Antibody Fv design against a DUF721 domain-containing protein

The target is a DUF721 domain-containing protein from a Bacteroidota bacterium. Structures and outcomes here are all computed predictions, with no binding measured.

Target sequence: MARRSNQQPLSEVIRELMSNYRLEGKLQKARIIEAWPQVTGEMITNHTRDLYFKGSKLFVKLDSPALKTELSYQKSQIIKSLNEIVGQEIVSDIIFS

Starting design: VH: QVQLVQSGAEVKKPGSSVKVSCKASGGSFSILAISWVRQAPGQGLEWMGWIFAVDGKTNYAQKFQGRVIITADESSNTAYMELNSLKSEDTAVYYCAKRLFHAGSPRSNNNPFIIGIWGQGTMVTVSS VL: DIVLTQTPLSLPVSLGDQASISCRSSQSLLKKNGSNSLHWYLQKPGQSPKLLIYKVSNRASGVPDRFSGSGSGTDFTLKISRVEAEDLGVYFCSQTGGDQRTTFGAGTKLELK

Predicted starting complex, target first:
Amino acid sequence: MARRSNQQPLSEVIRELMSNYRLEGKLQKARIIEAWPQVTGEMITNHTRDLYFKGSKLFVKLDSPALKTELSYQKSQIIKSLNEIVGQEIVSDIIFS
Amino acid sequence: QVQLVQSGAEVKKPGSSVKVSCKASGGSFSILAISWVRQAPGQGLEWMGWIFAVDGKTNYAQKFQGRVIITADESSNTAYMELNSLKSEDTAVYYCAKRLFHAGSPRSNNNPFIIGIWGQGTMVTVSS
Amino acid sequence: DIVLTQTPLSLPVSLGDQASISCRSSQSLLKKNGSNSLHWYLQKPGQSPKLLIYKVSNRASGVPDRFSGSGSGTDFTLKISRVEAEDLGVYFCSQTGGDQRTTFGAGTKLELK
Repeated sequence: MARRSNQQPLSEVIRELMSNYRLEGKLQKARIIEAWPQVTGEMITNHTRDLYFKGSKLFVKLDSPALKTELSYQKSQIIKSLNEIVGQEIVSDIIFS
Repeated sequence: QVQLVQSGAEVKKPGSSVKVSCKASGGSFSILAISWVRQAPGQGLEWMGWIFAVDGKTNYAQKFQGRVIITADESSNTAYMELNSLKSEDTAVYYCAKRLFHAGSPRSNNNPFIIGIWGQGTMVTVSS
Repeated sequence: DIVLTQTPLSLPVSLGDQASISCRSSQSLLKKNGSNSLHWYLQKPGQSPKLLIYKVSNRASGVPDRFSGSGSGTDFTLKISRVEAEDLGVYFCSQTGGDQRTTFGAGTKLELK
């Protein structure tokens, strides 16, 4: 059976795969950000000022030191719940500020 | 260790008011979400209300609406429950309890807070 | 409001017995607008209540694995596989809704025969 690899250079196949991974990653990160209210509830969401990714880390700005402390104790559970929503290990850590 | 320490027992007359304090202590512990629950002698648990200390929002059980005032002072790490117009049937042990965060499901309007750490209780006796 | 009905109200046991406590909700806890969750508390004689099981089946920190919770919808069960003396006391089921309003069952007293 003839392979189709001789129709495309190996470098072009690699670029296409990496482009697809970047798009998929962006979509899953958007799903994680949309899921924040469902995981943390209305009360915490109303005090969340900003959410953004740097790499695999989710940065969360909260307007209360008490919320930062409380959610820091529950970081692992929040990461697990967020990743379960998308079915993948997208969030590796959460940074509260 | 994280602890909730409540004010001491009180004896009150009908028609008066009581204010029970609940102070959080230990480590980096803070008052965030506090519920108040009472237990009449030999009876079960009765939820009275909650406060979210960040913004002072409260929610009271219908039975206590108009008689109960729940407040919090983040600077002193203390929550308060005031019950007015006391009757003999208000004789009970009054508990404060810290609600612990547990991440919710993907459904909307989820409540991630669960009553977890309880104070030692404050006996309030109302007698004529 | 949601009413929780516990059965039995009193459960006499011998040490080493299996015990089973039922909690029935007047409405399904699987609601479209949010998940109401069922929890279990133990109040030992002379003590404050302590969280035992949360969200139906999750053991709180330090709770032995002889405790298990199960159920869905309107019917929930707490099981103790082998009762020990430290397990004696009153067990309460509880539910909390999306507005954080809470109700408790009337309690089940686990006591020696």

Numbering is sequential along each chain. The starting Fv sits on a mostly helical surface, chiefly through VH. In CDR-H1, Ser28 hydrogen-bonds to target Tyr73 and Leu32 rests on target Leu67 and Glu70. CDR-H2 covers target Met43, His47, Ser64 and Leu67. In CDR-H3, Lys98 forms a salt bridge with target Glu70, while Phe101 through Phe113 contact a stretch of surface including target Val39, Ile44, Leu71 and Ile78. VL Gln100 touches target Met43.

Each candidate is built from and compared with the reference, the best design so far.

1. Problem: In CDR-H3, VH Asn111 has no steady target contact, and VH Phe113 lies against target Met43 and Ile44. What do N111P and F113W do together? Solution: They are predicted to strengthen binding, and this candidate becomes the reference. Trp113 keeps the old contacts and reaches target Glu70, while Pro111 stays off the target. The larger ring may cover more surface and proline may stiffen the loop, but their contributions cannot be separated.

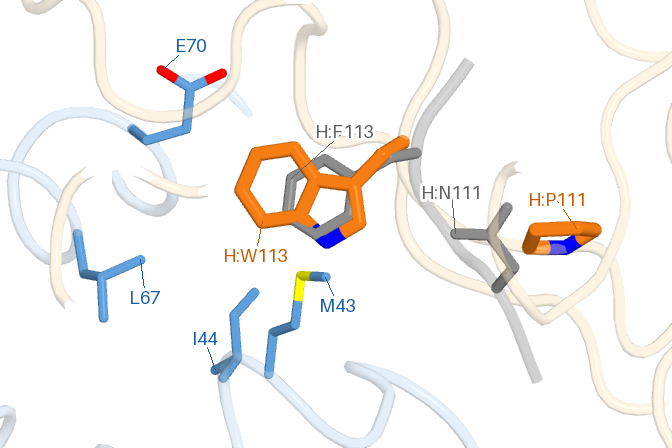
VH F113W and N111P with target Met43, Ile44, Leu67 and Glu70; close-ups show old side chains in gray, new ones in orange and target residues in blue. Each close-up shows one of several predicted models, with close polar atoms joined by dashes; the discussion ignores those that don't recur across predictions.

2. Problem: VH Leu32 nestles against target Ala66, Leu67 and Glu70. How does L32Y fare? Solution: It is expected to be a much weaker binder, so leucine stays. Tyr32 keeps those neighbors and adds a hydrogen bond to Glu70, so the contacts do not explain the loss. The site may suit a compact nonpolar group better.

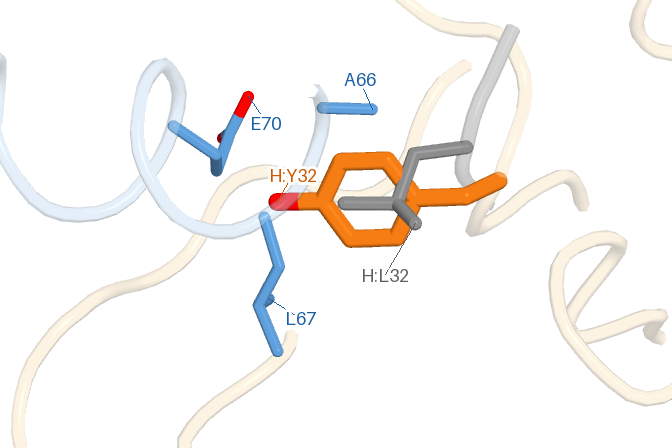
VH L32Y with target Ala66, Leu67 and Glu70.

3. Problem: VH Asp55 grazes target His47. VH Phe101 sits among target Thr40, Ile44, Glu70, Leu71, Gln74 and Ile78. What follows from D55Q with F101G? Solution: The pair is predicted to destabilize the complex greatly and is dropped. No reliable pose emerges. Removing the ring probably empties a largely hydrophobic pocket, though either swap could contribute.

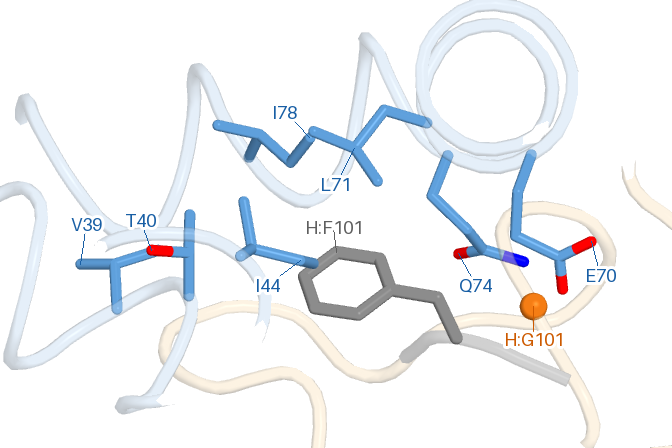
VH F101G, laid onto the reference pose, with target Val39, Thr40, Ile44, Glu70, Leu71, Gln74 and Ile78.

4. Problem: Besides occupying that pocket, VH Phe101 hydrogen-bonds through its backbone to target Glu70 and Gln74. What does F101P do? Solution: Binding is predicted to weaken sharply, and phenylalanine remains. Pro101 retains only a contact with Glu70 and the backbone bond to Gln74. Its small ring apparently cannot reach the nonpolar residues lining the pocket.

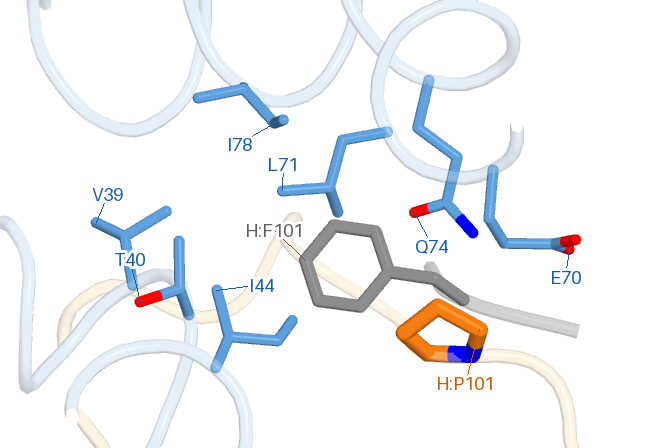
VH F101P with target Val39, Thr40, Ile44, Glu70, Leu71, Gln74 and Ile78.

5. Problem: The backbone of VH Gly104, in CDR-H3, hydrogen-bonds to the target's Val39 backbone and to Ser81. What is the effect of G104A? Solution: It is predicted to stabilize the complex and gives the new reference. Ala104 preserves both bonds and also rests against Val39. Its methyl group likely fills a small gap without displacing the backbone.

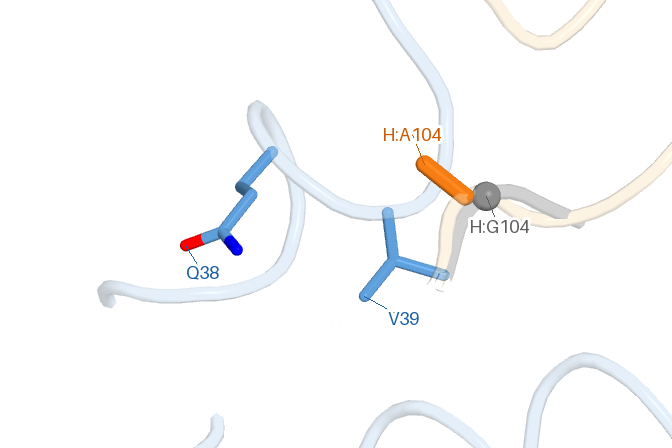
VH G104A with target Gln38 and Val39.

6. Problem: VH Pro112 leans on target Thr40. How does P112Y compare? Solution: Predicted binding is essentially unchanged, and the reference keeps proline. Tyr112 makes no lasting target contact, while VH Phe101 and Ala103 gain backbone bonds to target Gln77. The proline contact may be minor, or shifts elsewhere may offset its loss.

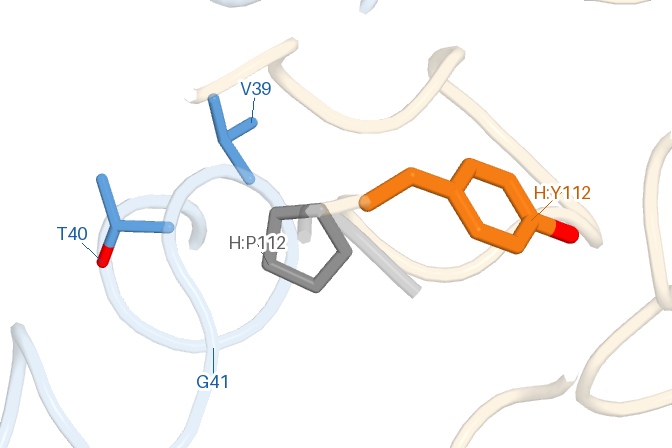
VH P112Y with target Val39, Thr40 and Gly41.

7. Problem: VH Phe101 contacts target Thr40, Ile44, Leu71, Gln74 and Ile78. What happens with F101W? Solution: A far weaker binder is expected, and the swap is discarded. Trp101 touches the same residues and adds a backbone bond to Gln74, but VH Pro112 loses target Thr40 and VH Trp113 loses target Glu70. The bulkier ring may unsettle the loop, suggesting a pocket sized for phenylalanine.

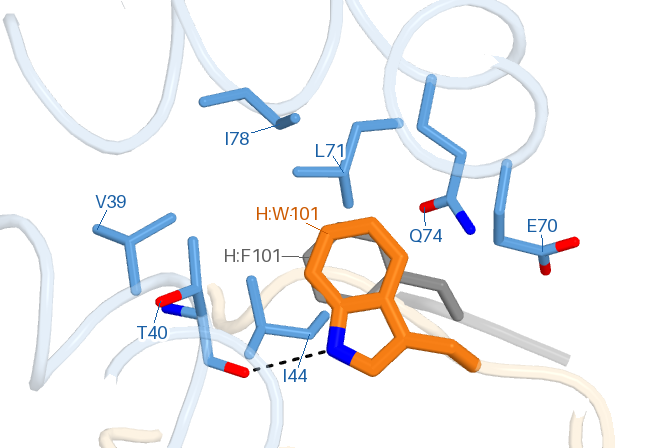
VH F101W with target Val39, Thr40, Ile44, Glu70, Leu71, Gln74 and Ile78.

8. Problem: VH Trp113 covers target Met43, Ile44 and Glu70. What does W113S change? Solution: It is predicted to destabilize the complex severely, so tryptophan stays. The model cannot place the Fv with confidence. Small, polar serine presumably leaves the nonpolar Met43 and Ile44 surface uncovered.

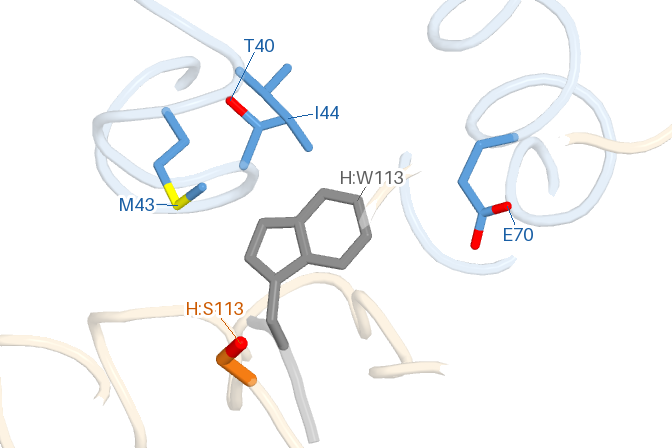
VH W113S with target Thr40, Met43, Ile44 and Glu70.

9. Problem: VH Ser28 hydrogen-bonds to target Tyr73, and VH Leu32 meets target Ala66, Leu67 and Glu70. How do S28R and L32Y fare together? Solution: They are predicted to weaken binding greatly, and neither is kept. Arg28 only brushes Tyr73, while Tyr32 bonds to Glu70 but loses Leu67. Given candidate 2, L32Y could account for the drop, leaving the effect of S28R unclear.

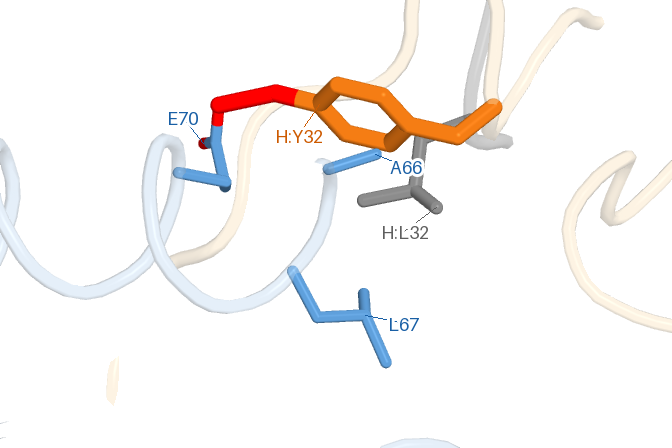
VH L32Y with target Ala66, Leu67 and Glu70.

10. Problem: VH Phe52, in CDR-H2, lies across target Met43, His47 and Leu67. What comes of F52I? Solution: This is expected to be a much weaker binder, and the reference stands. No dependable pose is found. Isoleucine is also hydrophobic, so the patch probably needs the breadth of a flat ring.

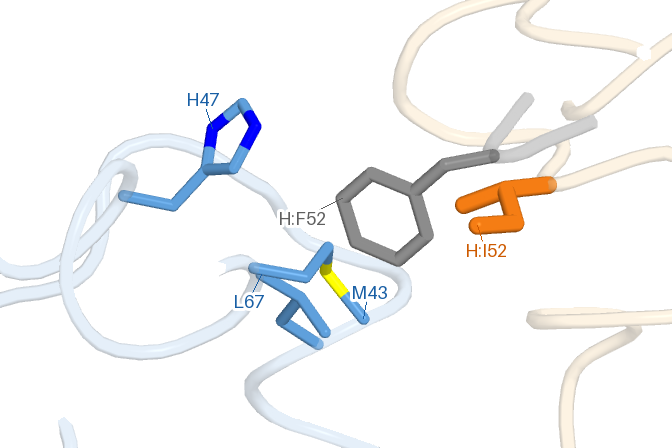
VH F52I with target Met43, His47 and Leu67.

11. Problem: VH Ala104 touches target Val39 and forms backbone bonds to it and to target Ser81. What does A104I do? Solution: The complex is predicted to be strongly destabilized, so alanine remains. Ile104 loses all these interactions and merely skims target Gln77. A gap that accepts a methyl group seems too tight for a branched side chain.

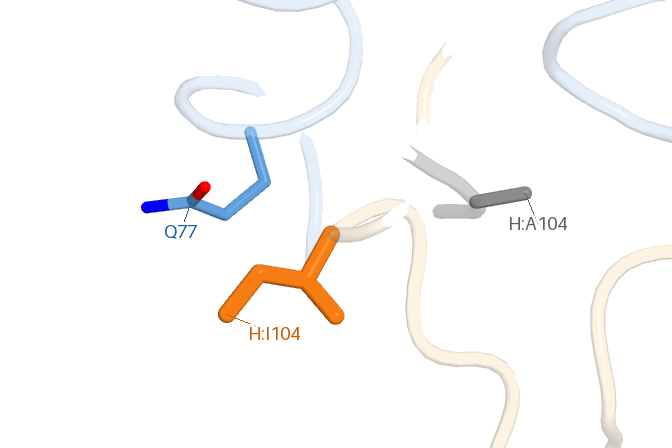
VH A104I, with the reference laid onto the new pose, beside target Gln77.

12. Problem: VH Ala104 rests on target Val39, and VH Trp113 on target Met43, Ile44 and Glu70. What results from A104G with W113Y? Solution: Predicted binding weakens steeply, and both swaps are dropped. Gly104 keeps its backbone bonds but loses the packing against Val39, and Tyr113 no longer reaches Glu70. Undoing candidate 5 likely explains some of the loss, while tyrosine's share is unknown.

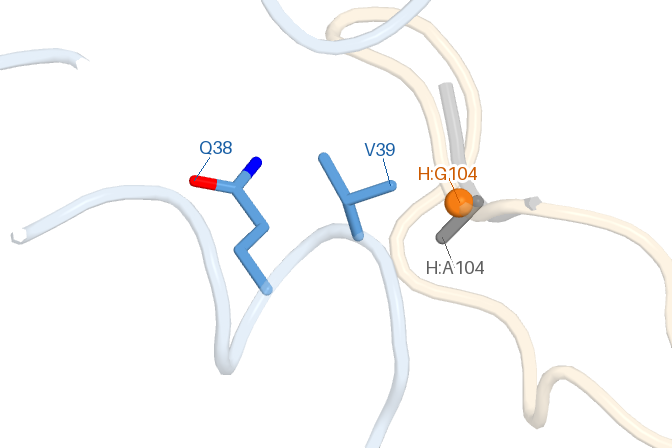
VH A104G with target Gln38 and Val39.

13. Problem: VH Leu32 adjoins target Ala66, Leu67 and the acidic Glu70. How does L32K perform? Solution: It is expected to be a far weaker binder and is set aside. Its pose is too uncertain to interpret. Lysine could in principle pair with Glu70, but this result, like tyrosine's, suggests a preference for a compact nonpolar side chain.

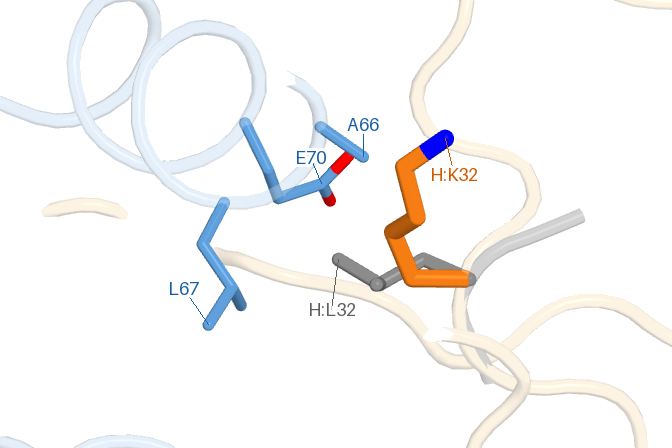
VH L32K, laid onto the reference pose, with target Ala66, Leu67 and Glu70.

14. Problem: VH Asp55 touches and hydrogen-bonds to target His47, while VH Ser105 grazes target Ser81. What do D55E and S105R do? Solution: Together they are predicted to weaken binding greatly, leaving the reference as it is. Glu55 keeps the His47 interactions, Arg105 only brushes target Ser81 and Glu84, and VH Pro112 slips off target Thr40. These modest changes do not explain so large a loss.

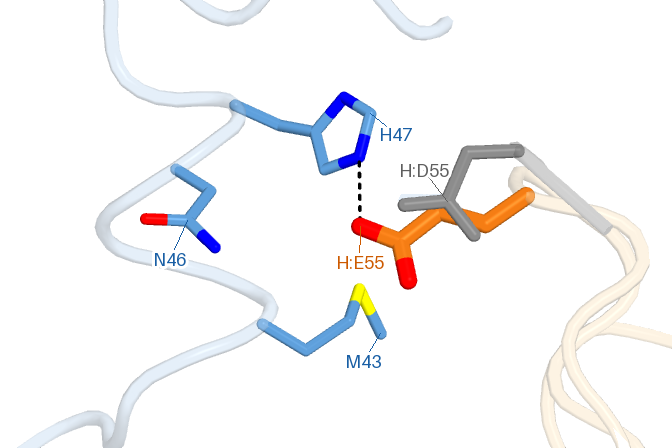
VH D55E with target Met43, Asn46 and His47.

15. Problem: VH Val54 contacts target His47 and Ser64, and VH Ala103 contacts target Ile78. What follows from V54Q with A103N? Solution: A major destabilization of the complex is predicted, and neither swap carries forward. No trustworthy pose results. Both put polar amides where nonpolar groups sat, which may be costly to bury, but neither can be singled out.

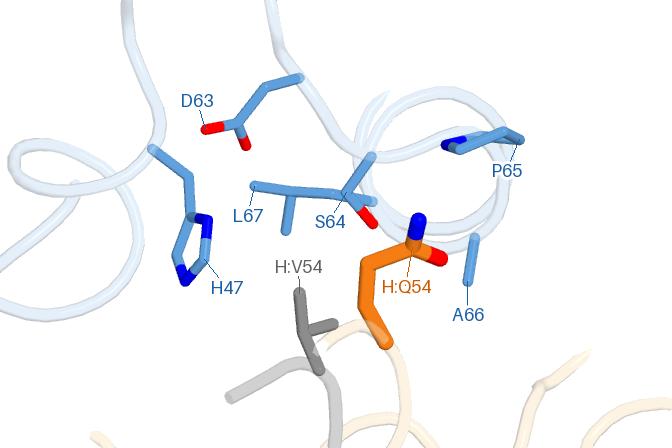
VH V54Q, with target His47, Asp63, Ser64, Pro65, Ala66 and Leu67.

16. Problem: VH Ala103 sits against target Ile78. What is the effect of A103P? Solution: It is expected to be a stronger binder and becomes the reference. Pro103 contacts target Gln74 and Gln77 as well as Ile78. Its ring probably fits along this helix while restraining the loop.

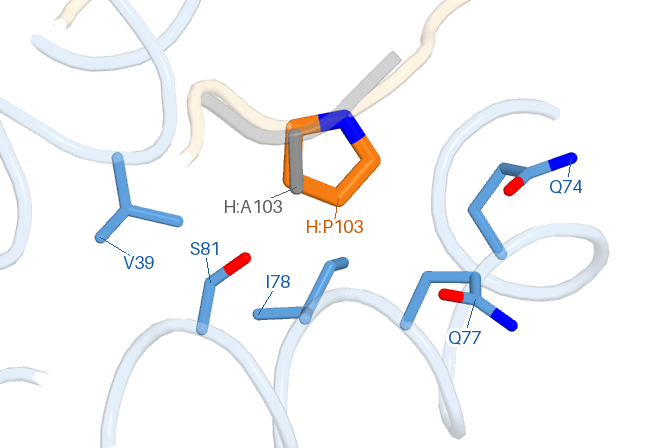
VH A103P with target Val39, Gln74, Gln77, Ile78 and Ser81.

The best design overall is candidate 16, carrying VH A103P, G104A, N111P and F113W, all in CDR-H3. It is expected to be a much stronger binder than the starting design, and its interface is modelled with confidence.

Final design: VH: QVQLVQSGAEVKKPGSSVKVSCKASGGSFSILAISWVRQAPGQGLEWMGWIFAVDGKTNYAQKFQGRVIITADESSNTAYMELNSLKSEDTAVYYCAKRLFHPASPRSNNPPWIIGIWGQGTMVTVSS VL: DIVLTQTPLSLPVSLGDQASISCRSSQSLLKKNGSNSLHWYLQKPGQSPKLLIYKVSNRASGVPDRFSGSGSGTDFTLKISRVEAEDLGVYFCSQTGGDQRTTFGAGTKLELK

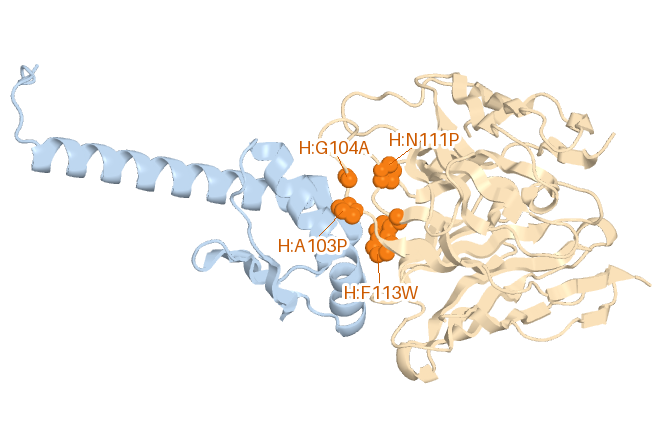
The final complex, with the target in pale blue, the binder in pale orange and side chains that differ from the start as orange spheres.

For this target, the predictions favor closely fitted nonpolar side chains on VH. Position 101 suits phenylalanine, in the pocket lined by target Ile44, Leu71 and Ile78. Position 113 suits a large aromatic against target Ile44 and Glu70, with tryptophan in the best design. Proline at 103 fits the target's Gln74 to Ile78 helix, and alanine at 104 touches target Val39 while preserving the backbone bonds. Outside CDR-H3, the predictions favor Phe52 over target Met43 and Leu67, and Leu32 beside target Ala66 and Leu67. The salt bridge from VH Lys98 to target Glu70 persists but is untested, and VH position 112 tolerates tyrosine.

The predictions disfavor shrinking VH 52, 101 or 113, enlarging 101, branching 104, and putting tyrosine or lysine at 32. An added hydrogen bond does not appear to make up for a poorer fit.